# Substitutions in a minibinder against Cmr5

The target is the CRISPR type III-B/RAMP module-associated protein Cmr5 from Pseudomonadota.

Target sequence: MSKPTLEQQRAQDAWSRCGDYTKEDVNIVKGLPALIMNSGLMQVLAFCHGKKGANEKVAQHLRAWLAKRFEGTARAVDFEPFMQALLNAKPADYQAITAEAFAWLRWMRQMAPARNADKGG

Starting binder sequence: NEEFEKWGVPVLRKMFSFDYLEKGLRIMLRLIERPGREGAMSPAKYRYFARVVRKQIRKVRRAAAQ

Folding the sequences together gives this model.
């Protein structure tokens, strides 16, 4: 009856955001962890922003979660101010933000396909 | 280059054309080099980031030419 744990908060946020995800959105969000591991968080956010559409939708959801978690470092959700915050972050803060992205995406990878499949079935 | 093609290009190419990869990297470069957008970071650190991104652009362009 106390406050939700961080893991519960990650799961709750993921569930709420993926409710209207299309098959395209699901495929994008499932692919983000590998892209981030390969190219880095900033690069992947920039790729999504440049392509727009479903890529930017999913990227905006990720930025929104990170902004909520790291208010002291990355408060804004909009692409440009968020990227400036990452550029200015201390290395340890950037690493923590990246780790949090992976933790949130772990829930999205499970929940987004499940919610999309419920629509078909 | 080989590492980039093994890890970066095949994974990235699943979601992004070479043109979109270059576009995204150039967006990053403009953010790094934008006048009047200096934060607490030193000019040397901004120059380092710009060098890294320009190297990534060259790698993407080289892969696209193959």
């Amino acid at each position: 009856m106390s406050k939700p744990t961080l893991e519960q908060q990650r799961a709750q946020d993921a569930w709420s955001r993926c409710g209207d995800y299309t098959k395209e959105d699901v495929n994008i969000v499932k692919g983000l962890p590998a892209l981030i591991m390969n190219s880095g968080l900033m690069q992947v956010l920039a790729f999504c922003h440049g392509k727009k559409g479903a890529n930017e939708k999913v990227a905006q959801h990720l930025r929104a979660w990170l902004a909520k978690r790291f208010e002291g470092t990355a408060r804004a959700v909009d692409f440009e101010p968020f990227m400036q915050a990452l550029l200015n972050a201390k290395p340890a803060d950037y690493q923590a933000i990246t780790a949090e992205a992976f933790a949130w995406l772990r829930w999205m990878r499970q929940m987004a396909p499940a919610r999309n499949a419920d629509k078909g079935g | 280059n080989e590492e980039f093609e093994k890890w970066g290009v095949p994974v990235l190419r699943k979601m992004f054309s070479f043109d979109y990869l270059e576009k995204g990297l150039r967006i990053m470069l403009r953010l790094i080099e934008r006048p009047g957008r200096e934060g607490a970071m030193s000019p040397a650190k901004y120059r380092y980031f710009a060098r890294v991104v320009r190297k990534q652009i060259r790698k993407v362009r080289r892969a696209a030419a193959q």

All structures and binding outcomes described here come from computation, and none has been measured.

## Trial 1. K23→M + L31→F

With K23→M + L31→F in the binder's second helix, computed binding goes down sharply from the starting design. Originally, binder K23 hydrogen-bonds to the backbone of target G50, and binder L31 rests against target F79, E80 and M83. Methionine lacks lysine's amino group, and phenylalanine may be too bulky for the leucine site. The variant cannot be placed reliably, however, so neither explanation can be checked.

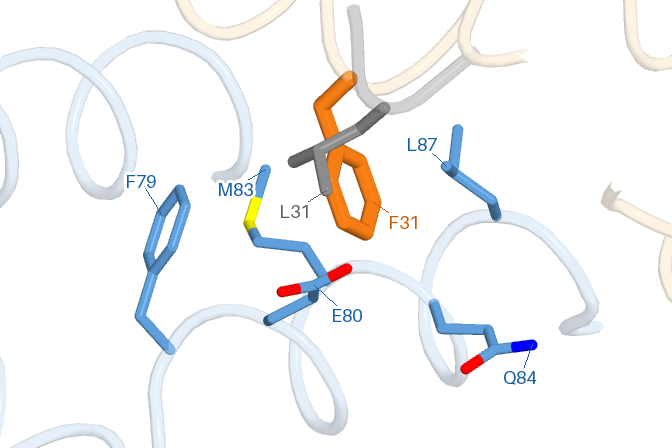
L31→F near target F79, E80, M83, Q84 and L87, with the old side chain gray, the new one orange and target residues blue. The close-ups each come from a single predicted structure, whose polar contacts are dashed; the text counts only contacts that most of the models share.

## Trial 2. L25→F + R34→A

The L25→F + R34→A variant is predicted to bind far more weakly than the starting design. In helix 2, binder L25 normally contacts target F47, while binder R34 forms a salt bridge with target E80. Alanine cannot make that charge pair, and the larger ring may crowd F47. No dependable bound structure emerges, and either substitution could be responsible.

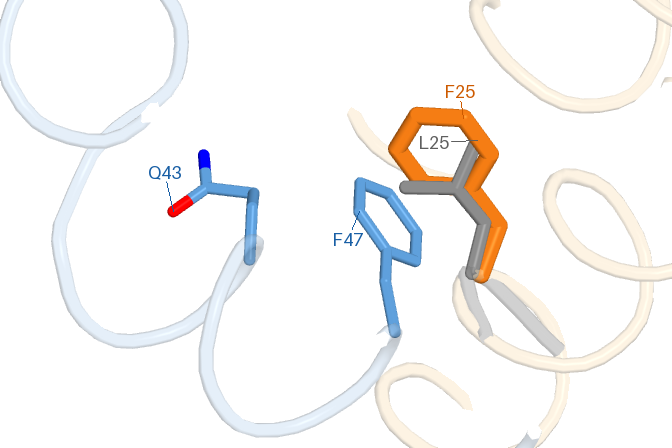
L25→F beside target Q43 and F47.

## Trial 3. W7→L + G8→D

The predicted effect of W7→L + G8→D is positive, and this variant becomes the best design so far. Both original residues, in the binder's N-terminal loop, make backbone hydrogen bonds to target N38. Binder L7 now reaches target F47, while binder D8 lies against N38, pairs with its backbone and adds a backbone hydrogen bond to target S39. The added nonpolar contact and hydrogen bond plausibly anchor the loop, though their contributions are not separated.

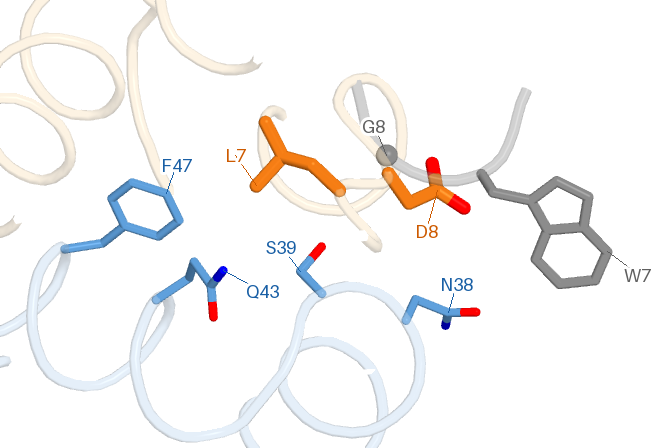
W7→L + G8→D with target N38, S39, Q43 and F47, the old binder overlaid on the new pose.

## Trial 4. D8→E + L25→F

Adding D8→E + L25→F to the trial 3 design has a large negative predicted effect. Binder E8 keeps the contacts with target N38 but loses the bond to target S39. Binder F25 still touches target F47, whereas binder L7 no longer does. Both variants containing L25→F fare much worse, which suggests that a ring fits poorly here, although it is never tested alone.

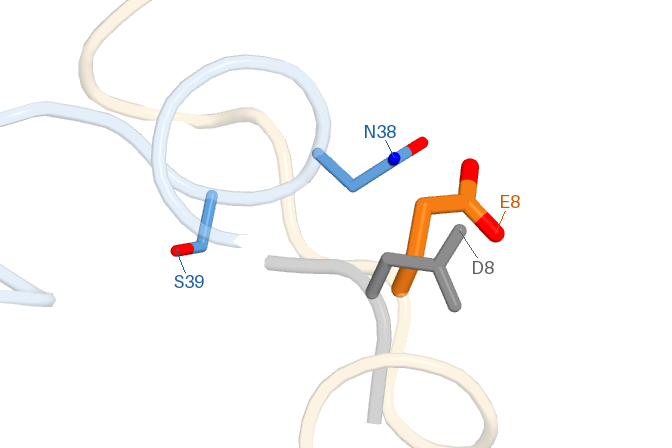
D8→E next to target N38 and S39.

## Trial 5. K6→Y + L7→S

Computed binding goes down with K6→Y + L7→S. Binder K6 hydrogen-bonds to the backbone of target M37 and lies along target N38, which tyrosine only grazes. Serine at position 7 trades leucine's contact with target F47 for a hydrogen bond to target S39, and binder D8 and L12 lose their own S39 contacts. The new polar bond apparently does not make up for these losses.

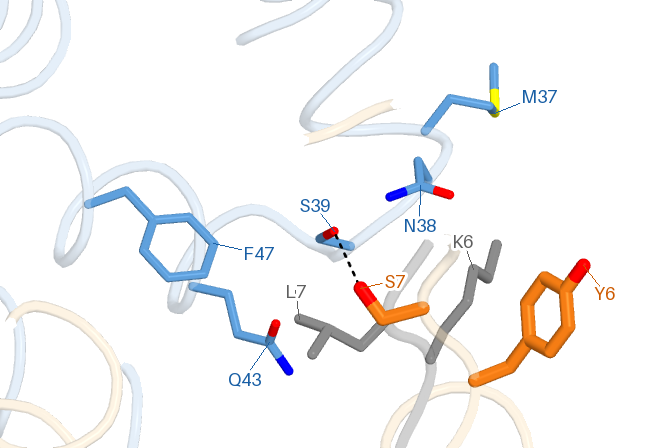
K6→Y + L7→S among target M37, N38, S39, Q43 and F47.

## Trial 6. F4→V + D8→L

A binder carrying F4→V + D8→L is predicted to bind more weakly than the trial 3 design. Loop position 4 loses its backbone hydrogen bond to target Q43 and retains no stable contact. Binder L8 still touches target N38, but without the backbone bonds to N38 and S39. Side chains can influence main-chain geometry, so a shifted loop may explain the decline.

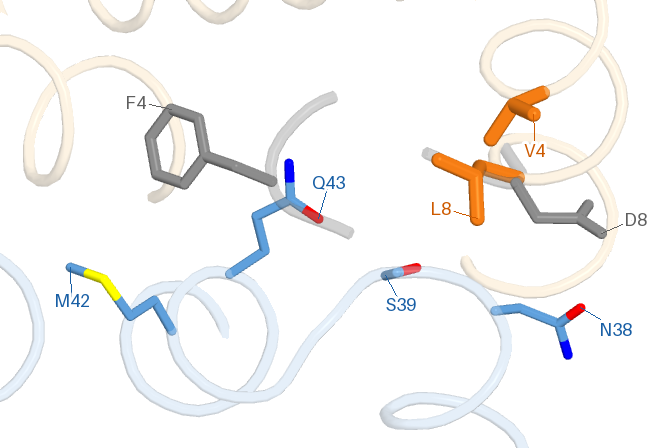
F4→V + D8→L with target N38, S39, M42 and Q43.

## Trial 7. M28→N + G39→Q

M28→N + G39→Q sends computed binding steeply down. Binder M28, in helix 2, sits against target M42, Q43 and A46, while binder G39, in a loop, only brushes target N88. A short, polar asparagine probably suits the largely nonpolar methionine site poorly, and replacing glycine could also strain the loop. The variant's position on the target is too uncertain to distinguish these possibilities.

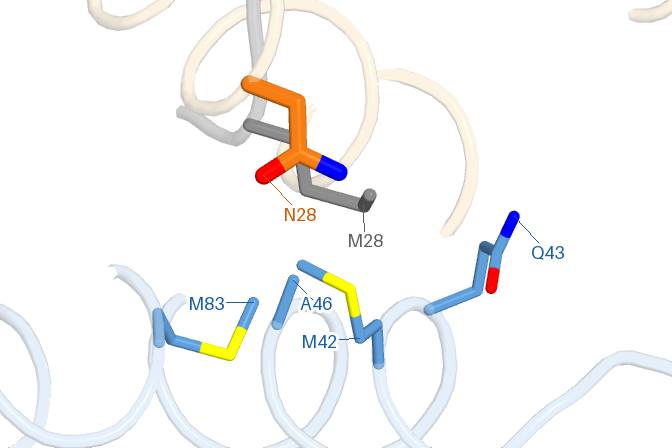
M28→N near target M42, Q43, A46 and M83, the variant overlaid on the earlier design's pose.

## Trial 8. M15→V + Y20→D

The predicted effect of M15→V + Y20→D is neutral, so the trial 3 design is retained. In helix 1, binder M15 spans target I28, G31 and L35 and makes a backbone hydrogen bond to target K51; the shorter valine keeps only L35. In helix 2, binder D20 preserves tyrosine's contact with K51 and adds a salt bridge. The loss and gain may cancel, or both may be small.

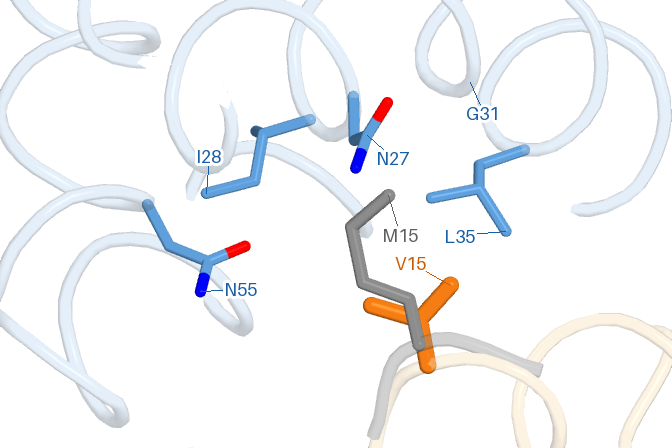
M15→V facing target N27, I28, G31, L35 and N55.

## Trial 9. D8→T + Y20→L

Computed binding holds roughly steady with D8→T + Y20→L, and the pair is not kept. Binder T8 preserves the backbone bonds to target N38 and S39 and adds a hydrogen bond to the N38 backbone. Binder L20 contacts target K51 as tyrosine does. A negative charge thus seems unnecessary at position 8, where the backbone interactions may matter more.

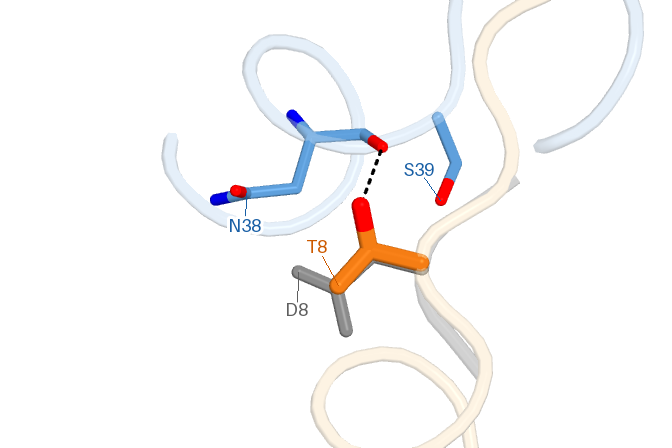
D8→T beside target N38 and S39.

## Trial 10. M28→L + P35→L

With M28→L + P35→L, the binder is predicted to bind more tightly and becomes the best design so far. Binder L28 stays nonpolar but only skims target Q43, A46 and M83. Binder L35 meets target Q84, whereas proline has no lasting contact.

Elsewhere, binder F4, I27 and A40 gain contacts with target Y94, H49 and N88, respectively, while binder L31 loses target F79 and Q84. Replacing proline, which lacks a backbone NH, may let helix 2 and the following loop settle differently, but neither substitution can be credited alone.

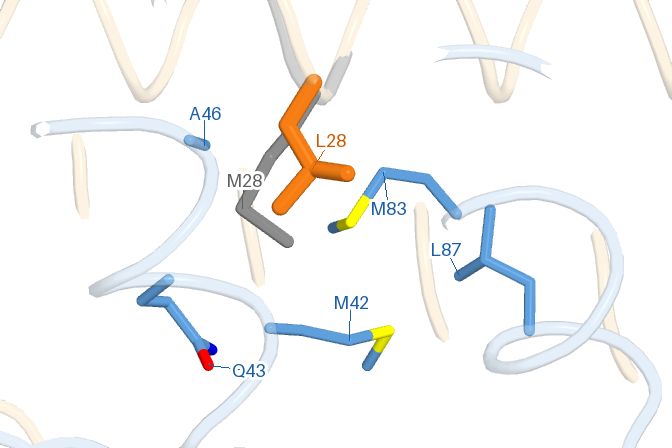
M28→L among target M42, Q43, A46, M83 and L87.

## Trial 11. Y20→D + Q56→N

Y20→D + Q56→N leaves computed binding about level with the trial 10 design, which is retained. Binder D20 again forms a salt bridge with target K51. In helix 3, the shorter amide of binder N56 preserves the hydrogen bond to target Q43. As in trial 8, the charge pair brings no evident benefit, perhaps because water competes for both charges.

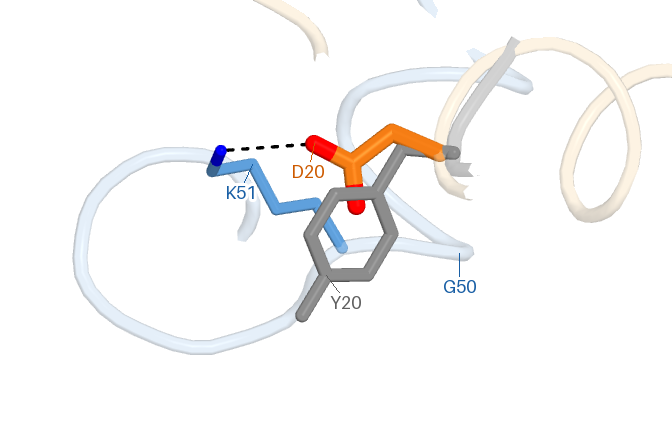
Y20→D next to target G50 and K51.

## Trial 12. L31→N + A40→L

For L31→N + A40→L, the predicted effect is strongly negative. The binder adopts a different pose, in which position 31 leaves target E80 and M83 and hydrogen-bonds to target Q43. Binder position 40 loses its backbone bond to target N88. Removing a nonpolar anchor from helix 2 may undermine the original arrangement, although the bulkier loop residue could also contribute.

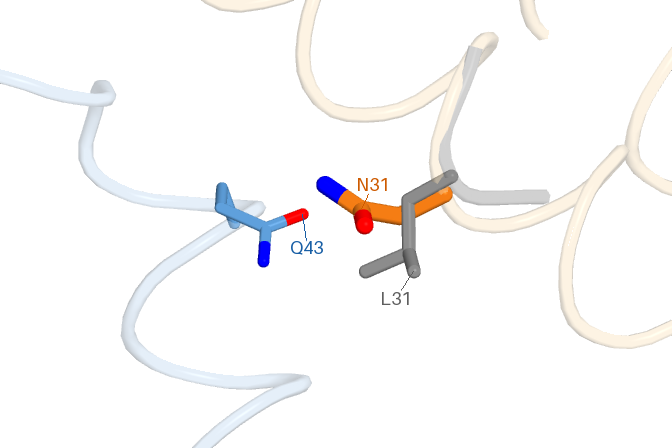
L31→N with target Q43, the old binder overlaid on the new pose.

## Trial 13. A40→S + F49→Y

The A40→S + F49→Y variant is predicted to bind about as tightly as the trial 10 design and is set aside. Binder S40 keeps the backbone bond to target N88. In helix 3, binder F49 contacts target M42 and L87; tyrosine gives up M42 but stays against L87 and hydrogen-bonds to its backbone. Both added hydroxyl groups appear to be tolerated.

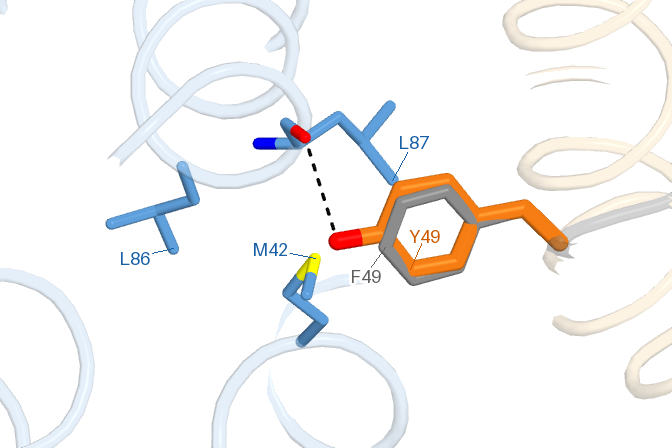
F49→Y near target M42, L86 and L87.

## Trial 14. M15→Q + Q56→H

Computed binding is essentially unchanged by M15→Q + Q56→H, and neither is carried forward. Binder Q15, similar in length to methionine, retains contacts with target I28, L35 and K51 and adds a hydrogen bond to target N55. Binder H56 loses the hydrogen bond to target Q43, while binder L28 gains contact with target M42 and A46. These changes may offset one another.

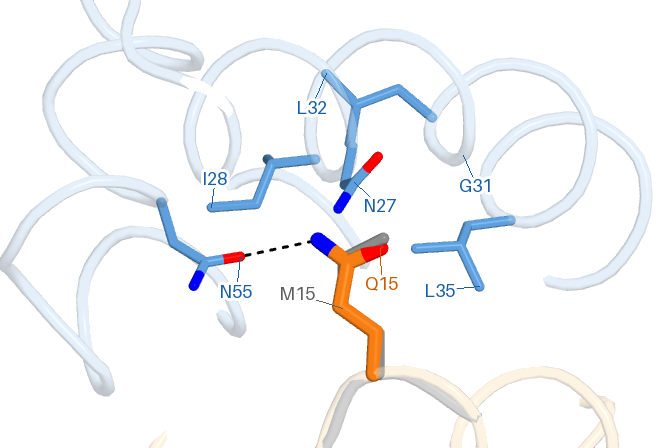
M15→Q facing target N27, I28, G31, L32, L35 and N55.

## Trial 15. K45→Q + F49→I

K45→Q + F49→I, both in helix 3, brings computed binding down. Binder K45 hydrogen-bonds to the backbone of target L87, N88 and A89, where carbonyls near a helix end should suit a positive charge. Glutamine keeps only the L87 bond, and binder I49 scarcely reaches L87. Binder F4 also loses target Q43 and Y94, so the cost may extend beyond the substituted sites.

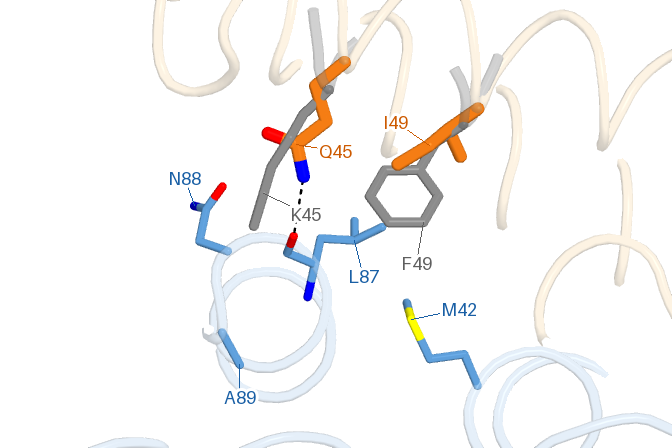
K45→Q + F49→I with target M42, L87, N88 and A89.

## Trial 16. Y20→I + F49→R

Y20→I + F49→R has no appreciable predicted effect, and the trial 10 design stands. Binder I20 maintains contact with target K51. Binder R49 lies against target L87 and hydrogen-bonds to its backbone, while binder K45 loses its bonds to target L87 and A89. Arginine's long, charged side chain may partly take over the roles of both phenylalanine and lysine.

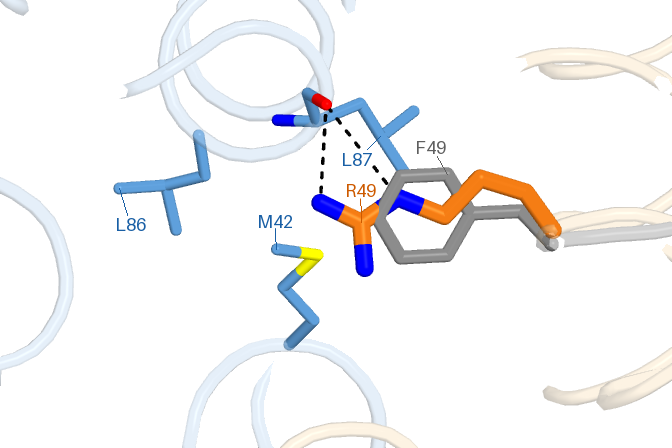
F49→R beside target M42, L86 and L87.

## Trial 17. F4→V + K6→R

After F4→V + K6→R, computed binding stays about the same, and the pair is not adopted. Binder V4 keeps the contacts with target M42, Q43 and Y94, and binder R6 reproduces lysine's with target M37 and N38. Tolerance of valine here points toward D8→L as the liability in trial 6, although the parent designs and accompanying substitutions differ.

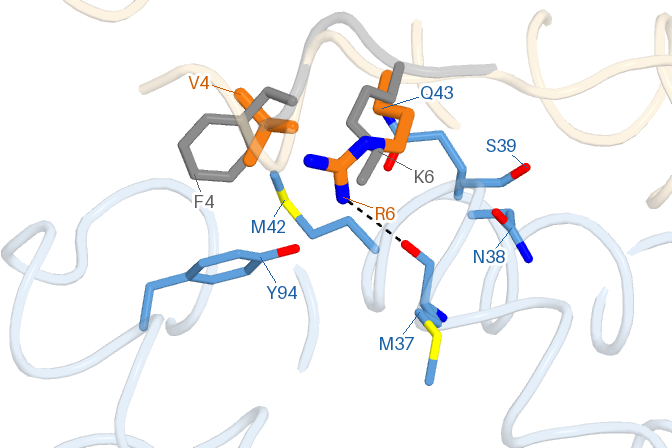
F4→V + K6→R among target M37, N38, S39, M42, Q43 and Y94.

## Trial 18. M41→L + K45→Y

The predicted effect of M41→L + K45→Y is negligible, leaving the best design so far unchanged. Binder L41 preserves the loop's nonpolar contact with target L87. Binder Y45 rests on target N88 without lysine's hydrogen bonds, and binder F49 loses target M42. Those hydrogen bonds therefore seem dispensable here, which suggests that their loss alone does not explain trial 15.

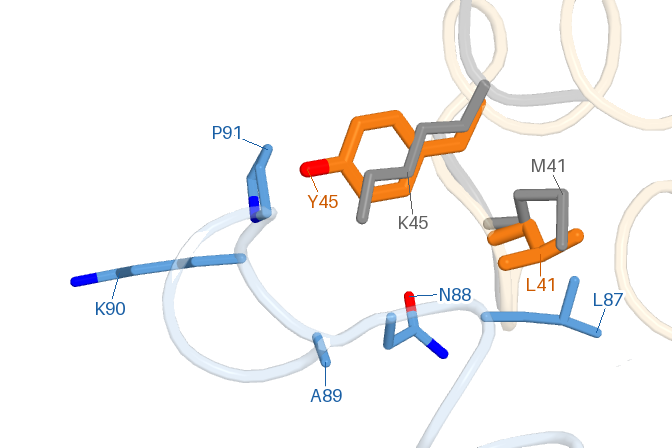
M41→L + K45→Y near target L87, N88, A89, K90 and P91.

## Final design and target preferences

The best design overall is that of trial 10, carrying W7→L + G8→D + M28→L + P35→L. It is predicted to bind far more tightly than the starting design, and its interface is modelled with confidence.

Final binder sequence: NEEFEKLDVPVLRKMFSFDYLEKGLRILLRLIERLGREGAMSPAKYRYFARVVRKQIRKVRRAAAQ

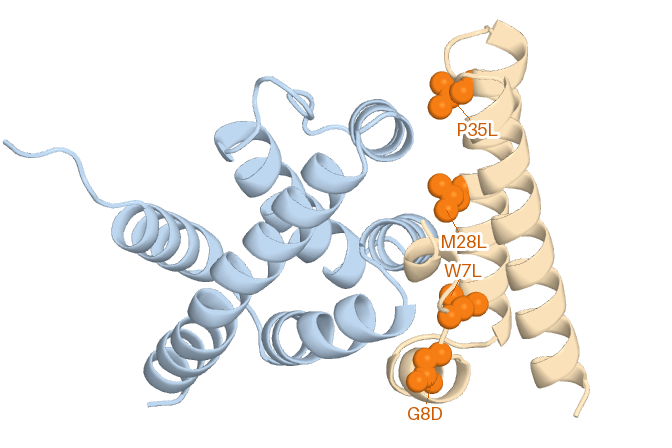
The final complex, with the target pale blue, the binder pale orange and side chains that differ from the start as orange spheres.

The predictions favor nonpolar coverage of two target regions. Binder L7, L12, F16, L21 and L25 gather around target F47, while binder I27, L31, I32, M41 and F49 cover the surface formed by target F79, M83 and L87. Leucines at binder positions 28 and 35 are favored as a pair. Binder K23 and R34 add polar contacts with target G50 and E80, though their individual value is untested.

In the binder's N-terminal loop, the predictions favor lysine or arginine at 6, leucine at 7, and aspartate or threonine at 8, which preserve the backbone bond to target S39. Binder position 49 accepts phenylalanine, tyrosine or arginine, all long enough to lie against target L87. Binder positions 15, 20 and 56 appear permissive, and extra polar bonds at 15 or 20 bring no clear gain.

The binder changes to avoid, each seen only alongside another substitution, are phenylalanine at 25 or 31, asparagine at 28 or 31, serine at 7, glutamate or leucine at 8, and isoleucine at 49. Overall, the predictions favor leucine-sized nonpolar side chains along helix 2 and a loop that stays against target N38 and S39.